The site posed a mixed chemical problem: arginines and glutamates crowded along an exposed strand, beside nonpolar side chains and a loop at the end of the chain. A partner had to accommodate charge, grease and backbone hydrogen bonds together. The target was a GyrI-like small molecule binding domain-containing protein from Pseudomonadota, possibly just one domain of it, and the binder was a 69-residue miniprotein. Every structure and every change in binding here was computed, not measured.

The target sequence: MTRLPDFATHYYLRESGPFRSLSELPAGSENPVFLDLLTRHQRDPGYRRRYGRNYIGVRREVEARLRELFIARGGKPRRDHPFYLVLGESSWFHNLNADQRELRIPLSELDPEVTSLTYPDSFIALTRDDKPYYNQVFLLSEVNKLVTRFGIPANDHLIPYERYWETDFELYIEVQLWDTPSIINV

The starting binder: SDEALETIQELLDFVRSNLGVSPDAKINAKLEELDDDDDDDDERRYRVTFFIQQGGKTSAISFTFVIRR

In silico complex, binder last:
Amino acid sequence: MTRLPDFATHYYLRESGPFRSLSELPAGSENPVFLDLLTRHQRDPGYRRRYGRNYIGVRREVEARLRELFIARGGKPRRDHPFYLVLGESSWFHNLNADQRELRIPLSELDPEVTSLTYPDSFIALTRDDKPYYNQVFLLSEVNKLVTRFGIPANDHLIPYERYWETDFELYIEVQLWDTPSIINV
Amino acid sequence: SDEALETIQELLDFVRSNLGVSPDAKINAKLEELDDDDDDDDERRYRVTFFIQQGGKTSAISFTFVIRR
Repeated sequence: MTRLPDFATHYYLRESGPFRSLSELPAGSENPVFLDLLTRHQRDPGYRRRYGRNYIGVRREVEARLRELFIARGGKPRRDHPFYLVLGESSWFHNLNADQRELRIPLSELDPEVTSLTYPDSFIALTRDDKPYYNQVFLLSEVNKLVTRFGIPANDHLIPYERYWETDFELYIEVQLWDTPSIINV
Repeated sequence: SDEALETIQELLDFVRSNLGVSPDAKINAKLEELDDDDDDDDERRYRVTFFIQQGGKTSAISFTFVIRR
């Protein structure tokens, strides 16, 4: 029996810092930051992340639907676009970019009102209408229900970074955070 | 380690730039290495807490980060 992780991991590029959204870049896919990322894998052998040219536009559409589904389930997002984490850890992310950092957030420290989950990645979950998990968003309190229904993706599955789109890409349960971490008065 | 200190500075920069902290705020950091007896020693886990003093108030934020070997 696979043990349910009790934390989520935020993977981010060191140079960008944590809790950044590409969906919020001005001018979207025409922003110079994104245009640089499109070709970075050609210049940097430690950078394996691939984007489609229309990535930000497609991502924004998925995020808008995700947000509405989260609200319909009782969520109270405080942002238009979420930050992304995975439930537990992900071997796919571990080798994705050499220049990355990892923050782990215990599930007990996440605010349930601004935390949603999908099986698997939200792009897949909201676009694969042939899958049993299609169009389903889960609350943090429902993580056991999600795992009972769909299982936990195997963390030892290897998918080529250059051709991941040729697979179902069912590699992790995604956690979406609809608020920035906040300071707490002590 | 040098990588842990770099990560702390990067997180401090995030706190100062993104969380509504006054430029004049005094920030002190407390670092703890998280010890577990799991057999996988390919990673080191740390928890850093930033204590933020501004306007006569003290606030805090913590991050748990991982350094892989």

The binder's first helix lay against the target's Arg14, Pro18, Phe19, Arg101 and Leu103. Its third strand paired with the target's backbone at Glu102 and Arg104, and again at Ile184 and Val186. Each variant was built on the best design so far, the incumbent, and compared with it.

## Variant 1

F14Y with A60R was predicted to be harmless, but no advance. Tyrosine rested on the target's Pro18 and Phe19 as phenylalanine had. The new arginine kept the backbone hydrogen bond to target Ile184 and added contact with Val186. The starting design remained the incumbent.

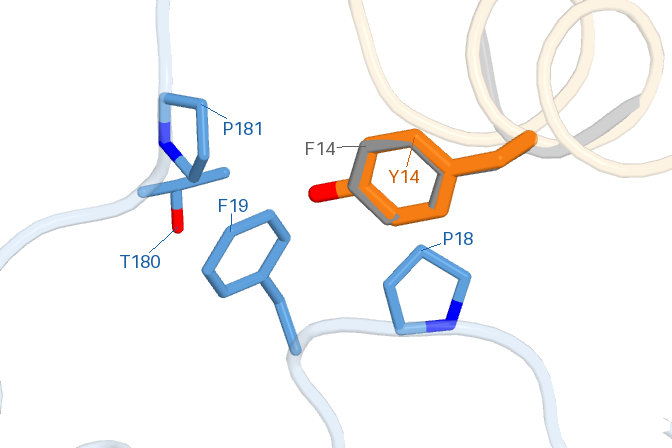
F14Y beside target Pro18, Phe19, Thr180 and Pro181, with the old side chain gray, the new one orange and target residues blue. Here and below, any dashes link polar atoms that lie close in one sampled model; the discussion ignores those that don't recur across predictions.

## Variant 2

F14Y with R45I was predicted to improve binding. Tyrosine again preserved the ring's contacts. On the binder's second strand, Arg45 had sat near the target's Arg104, which isoleucine only grazed. Relief of charge repulsion was a plausible explanation, although R45I was never tested alone. Both mutations were carried forward.

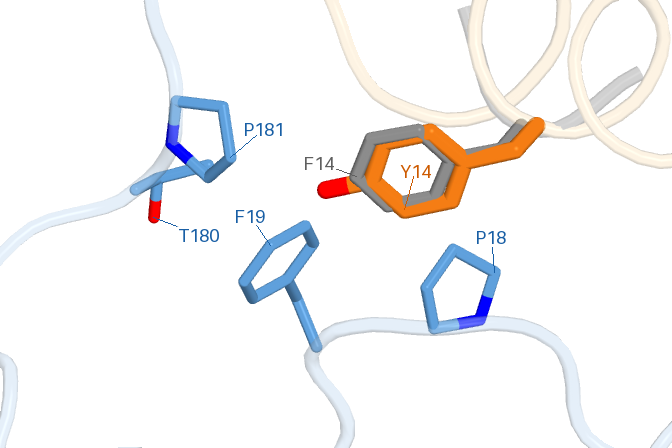
F14Y with target Pro18, Phe19, Thr180 and Pro181.

## Variant 3

E3P, L11F and A60E together ranked far lower. Proline gave up the salt bridge to target Arg101, and glutamate at 60 lost the backbone bond to Ile184. Phenylalanine still met target Leu103, as leucine had. Both helix and strand had lost an attachment, and either could have mattered.

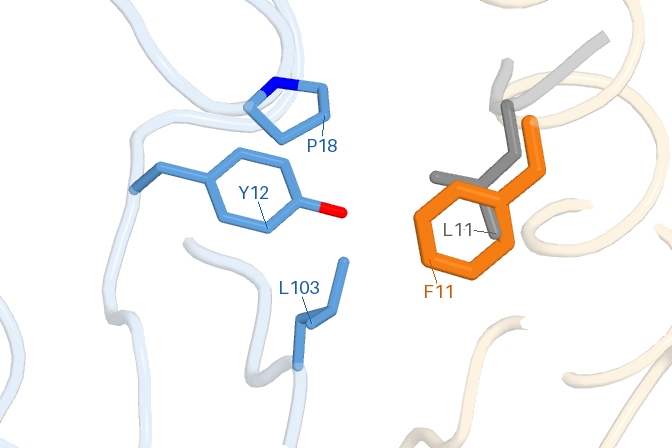
L11F among target Tyr12, Pro18 and Leu103.

## Variant 4

With N18G, V66I and R68K, predicted affinity decreased sharply. Glycine dropped a hydrogen bond to target Arg20. Residue 66 switched its backbone partner from target Glu102 to Arg104 and now touched Phe7 and Pro106, suggesting that the strand had slipped. Lysine lacked the arginine's links to target Glu89, His94 and Glu102, and lay against the like-charged Arg104.

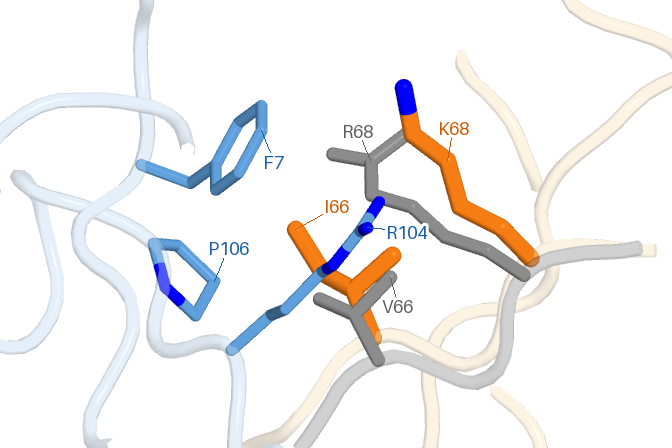
R68K and V66I near target Phe7, Arg104 and Pro106, with the old binder laid onto the new pose.

## Variant 5

N18D with F65W was predicted to destabilize the complex greatly. Aspartate turned the hydrogen bond with target Arg20 into a salt bridge, and tryptophan pressed on Leu103, which phenylalanine had only brushed. These apparent gains did not explain the result.

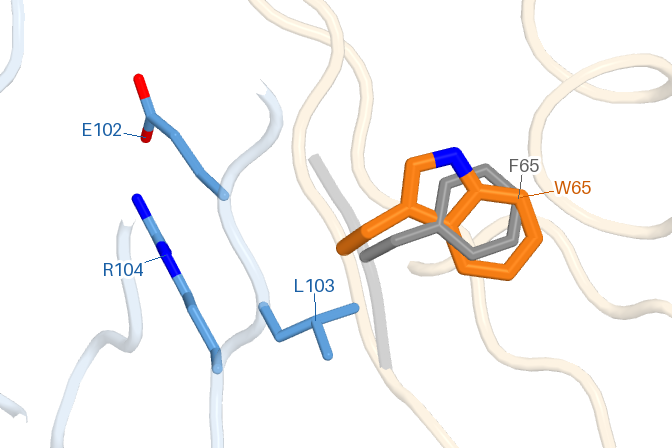
F65W beside target Glu102, Leu103 and Arg104.

## Variant 6

E6D and F65L were predicted to be very harmful together. The binder's Glu6 had bridged target Arg14 and Arg101, but the shorter aspartate reached only Arg14. Leucine, like phenylalanine, scarcely met the target. Binder Thr7 gained packing on Arg101, while Val66 lost its packing on target Glu102. The acid's reach may have mattered, as may the ring at 65.

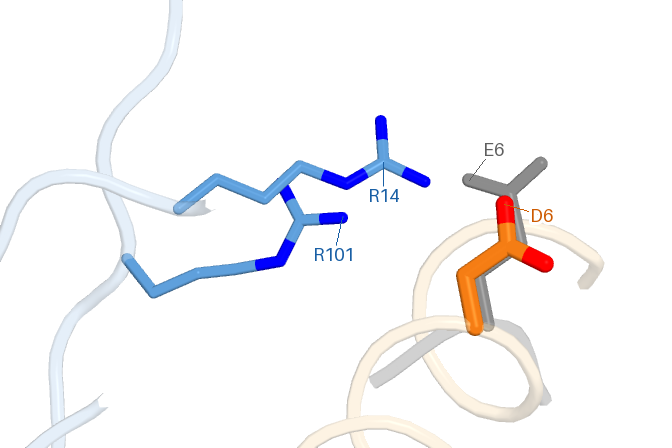
E6D with target Arg14 and Arg101.

## Variant 7

The combination of E3F, E6K and E43L was predicted to impair binding severely. All three glutamates lost their salt bridges: to target Arg101 from position 3, Arg14 and Arg101 from 6, and Arg104 from 43. Binder Thr7 also lost its hydrogen bond to Arg101, and Glu10 its bridge to Arg14. Stripping acids from a helix facing two arginines was a likely cost.

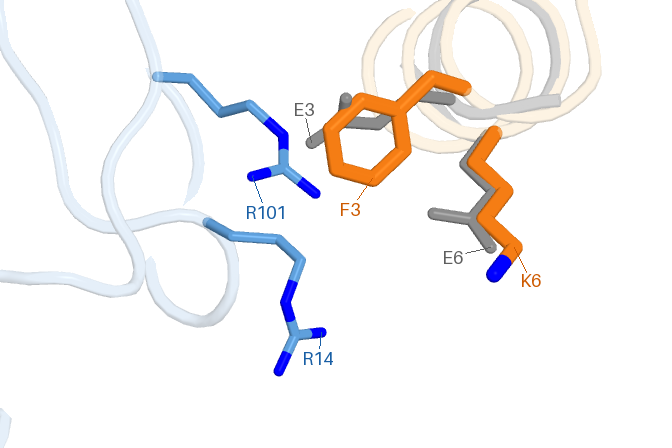
E6K and E3F opposite target Arg14 and Arg101.

## Variant 8

R47Q with R68K ranked lower. Glutamine surrendered the salt bridge to target Glu109. This time lysine kept the bridges to target Glu89 and Glu102 but missed the hydrogen bond to His94, perhaps for want of arginine's broad spread of donors. Either loss could have contributed.

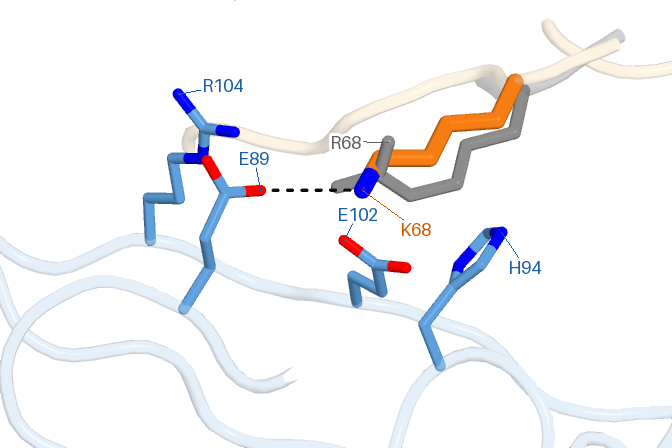
R68K among target Glu89, His94, Glu102 and Arg104.

## Variant 9

Predicted affinity decreased steeply for A60I, F65L and R68H. Isoleucine retained the backbone bond to target Ile184 and added packing on Val186, while leucine at 65 remained marginal to the interface. Histidine, shorter than arginine and mostly neutral, hydrogen-bonded to target Glu102 but formed neither salt bridge, the most visible loss.

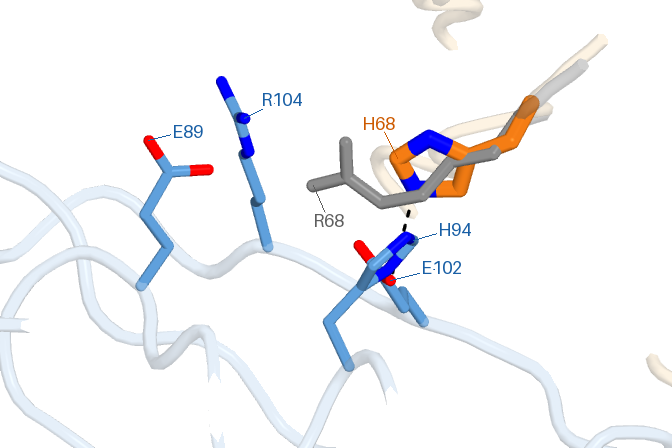
R68H with target Glu89, His94, Glu102 and Arg104.

## Variant 10

L11Q, Y14H and R68E were predicted to be strongly destabilizing, and the binder could not be placed reliably. The mutations put more polar groups where it had covered target Leu103, Pro18 and Phe19, and an acid where it had faced Glu89 and Glu102. Each was a conceivable cause.

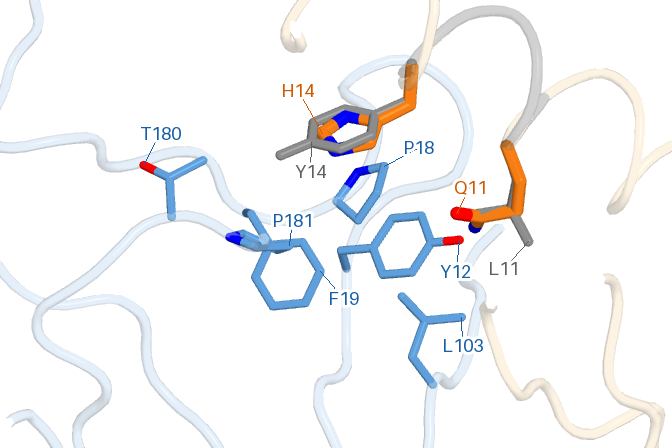
Y14H and L11Q near target Tyr12, Pro18, Phe19 and Leu103, with the variant laid onto the earlier design's pose.

## Variant 11

The variant with L11M, I61V and F65L ranked far lower, again without a trustworthy pose. In the incumbent, Leu11 met target Leu103 and Ile61 met Pro181. All three replacements were nonpolar, hinting that shape and volume mattered as well as hydrophobicity.

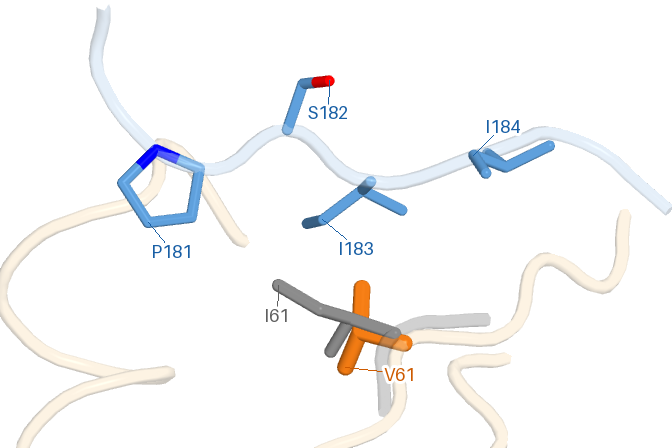
I61V beside target Pro181 through Ile184, with the variant laid onto the earlier design's pose.

## Variant 12

I52Y with I61F was predicted to impair binding. Tyrosine at 52 left target Ile183, phenylalanine at 61 traded Pro181 for Ile183, and binder Leu19 lost its hold on that same residue. The rings seemed to fit this patch less well than the branched side chains had.

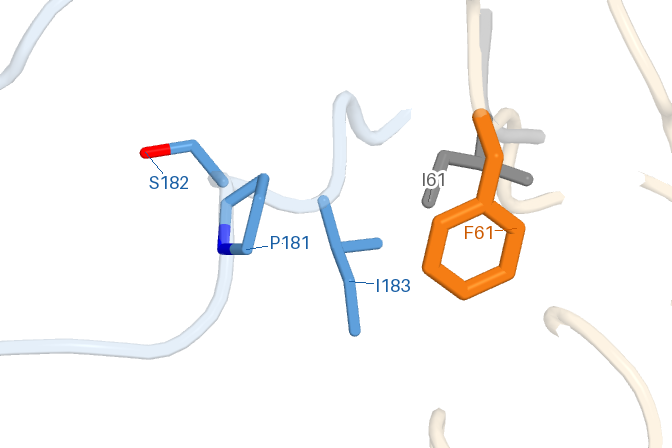
I61F with target Pro181, Ser182 and Ile183.

## Variant 13

For L11F, E43M and A60P, the prediction was a large destabilization. Phenylalanine added contact with target Pro18, and methionine gave up the bridge to Arg104. Proline, which has no amide hydrogen to donate, lost the backbone bond to target Ile184. Binder Thr58 also detached from Val186, and Leu19 from Ile183, suggesting that the pairing with the target's tail had frayed.

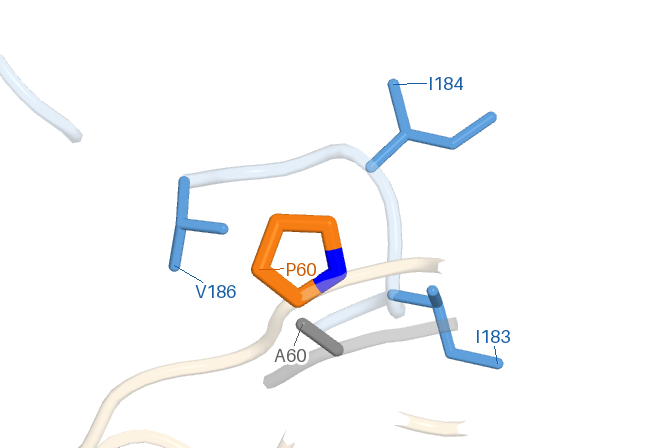
A60P beside target Ile183, Ile184 and Val186.

## Variant 14

E10G, L11P and F63V were predicted to be highly harmful, and no dependable pose emerged. Binder Glu10 had bridged target Arg14 and Arg101, while Leu11 and Phe63 had covered Leu103. Besides removing or shrinking those side chains, the mutations placed glycine and proline in a helix, where both tend to be disruptive.

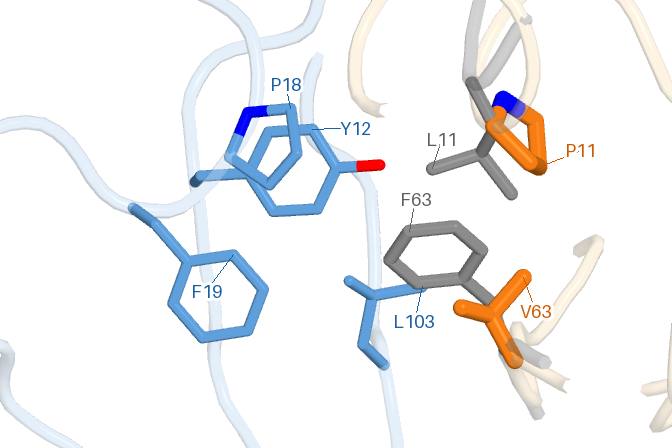
F63V and L11P near target Tyr12, Pro18, Phe19 and Leu103, with the variant laid onto the earlier design's pose.

## Variant 15

With T7V, S22E and E43K, predicted affinity increased. Valine replaced a hydrogen bond to target Arg101 with packing, plausibly against its nonpolar stem. Loop position 22 made no lasting contact before or after. Lysine at 43 removed an acid from near target Glu89, but exchanged a salt bridge with Arg104 for a like-charge encounter. The contacts did not clearly explain the gain. All three mutations entered the incumbent.

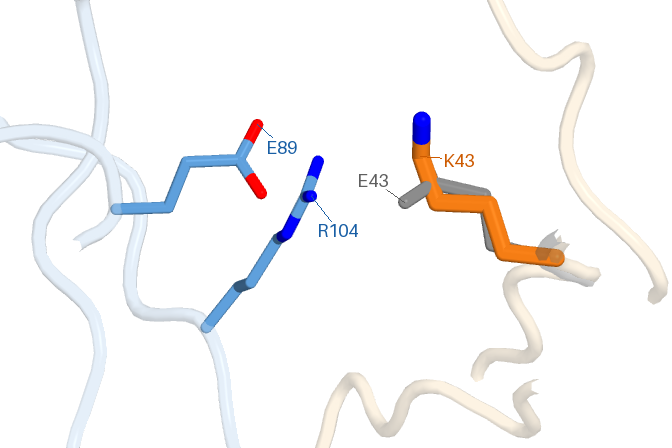
E43K with target Glu89 and Arg104.

## Variant 16

V7D with S59K ranked lower. Aspartate formed a salt bridge to target Arg101, but binder Glu3 lost its own, as though the acids competed. Lysine lay along target Ile183, Ile184 and Asn185 without the serine's hydrogen bond to Asn185. Neither mutation was kept.

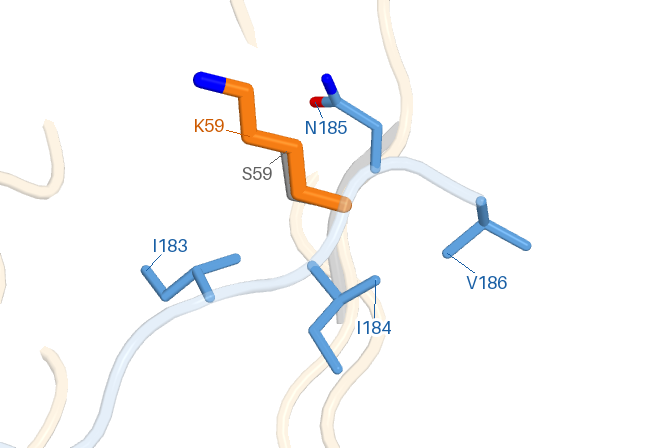
S59K along target Ile183, Ile184, Asn185 and Val186.

## Variant 17

Y14W, L31V and F51V left predicted affinity about unchanged. Tryptophan kept the contacts with target Pro18 and Phe19, reached Thr180 and Pro181, and hydrogen-bonded to the Pro18 backbone. Positions 31 and 51 had no stable target contact either way, and binder Asp38 came near the like-charged target Glu89. Any gain from the larger ring may have been offset, and the incumbent stood.

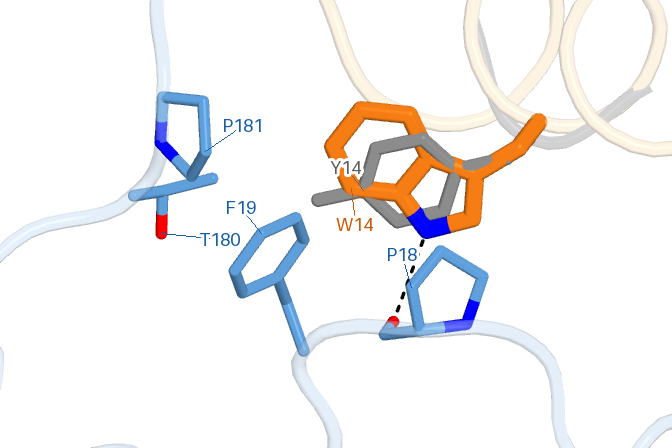
Y14W with target Pro18, Phe19, Thr180 and Pro181.

## What the predictions favored

The best design was variant 15, carrying T7V, F14Y, S22E, E43K and R45I. It ranked far higher than the start, with a confidently predicted interface.

Its sequence: SDEALEVIQELLDYVRSNLGVEPDAKINAKLEELDDDDDDDDKRIYRVTFFIQQGGKTSAISFTFVIRR

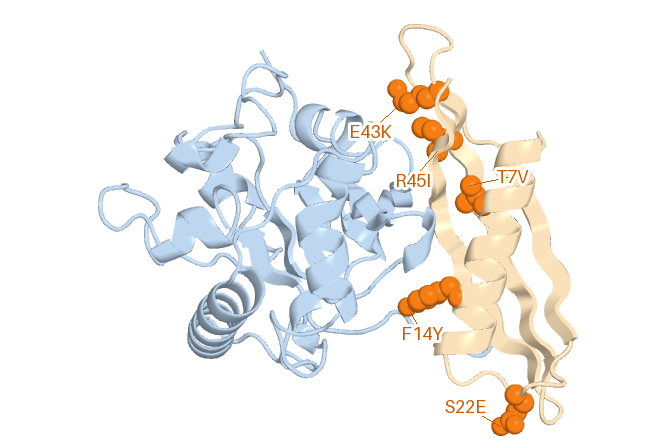
The final complex, with the target pale blue, the binder pale orange and side chains that differ from the start as orange spheres.

Because mutations came in groups, the lessons for single positions were inferences. On the binder's helix, the predictions favored glutamates at 3, 6 and 10 facing target Arg14 and Arg101, valine at 7, and an aromatic ring at 14 over target Pro18 and Phe19. Binder Leu11 and Phe63 covered target Leu103, while aliphatic residues at 19, 52 and 61 gathered around Ile183.

On the strands, the predictions favored backbone pairing through binder positions 58, 60, 64 and 66, and serine at 59 for target Asn185. They favored arginine at 68 for target Glu89, His94 and Glu102, arginine at 47 for Glu109, and isoleucine over arginine at 45, near Arg104. The salt bridge from binder position 43 appeared dispensable.

The changes to avoid, by these predictions, were removing or shortening the helix's acids, putting proline in the helix or pairing strand, crowding target Ile183 with rings, and replacing binder Leu11, Phe65 or Arg68.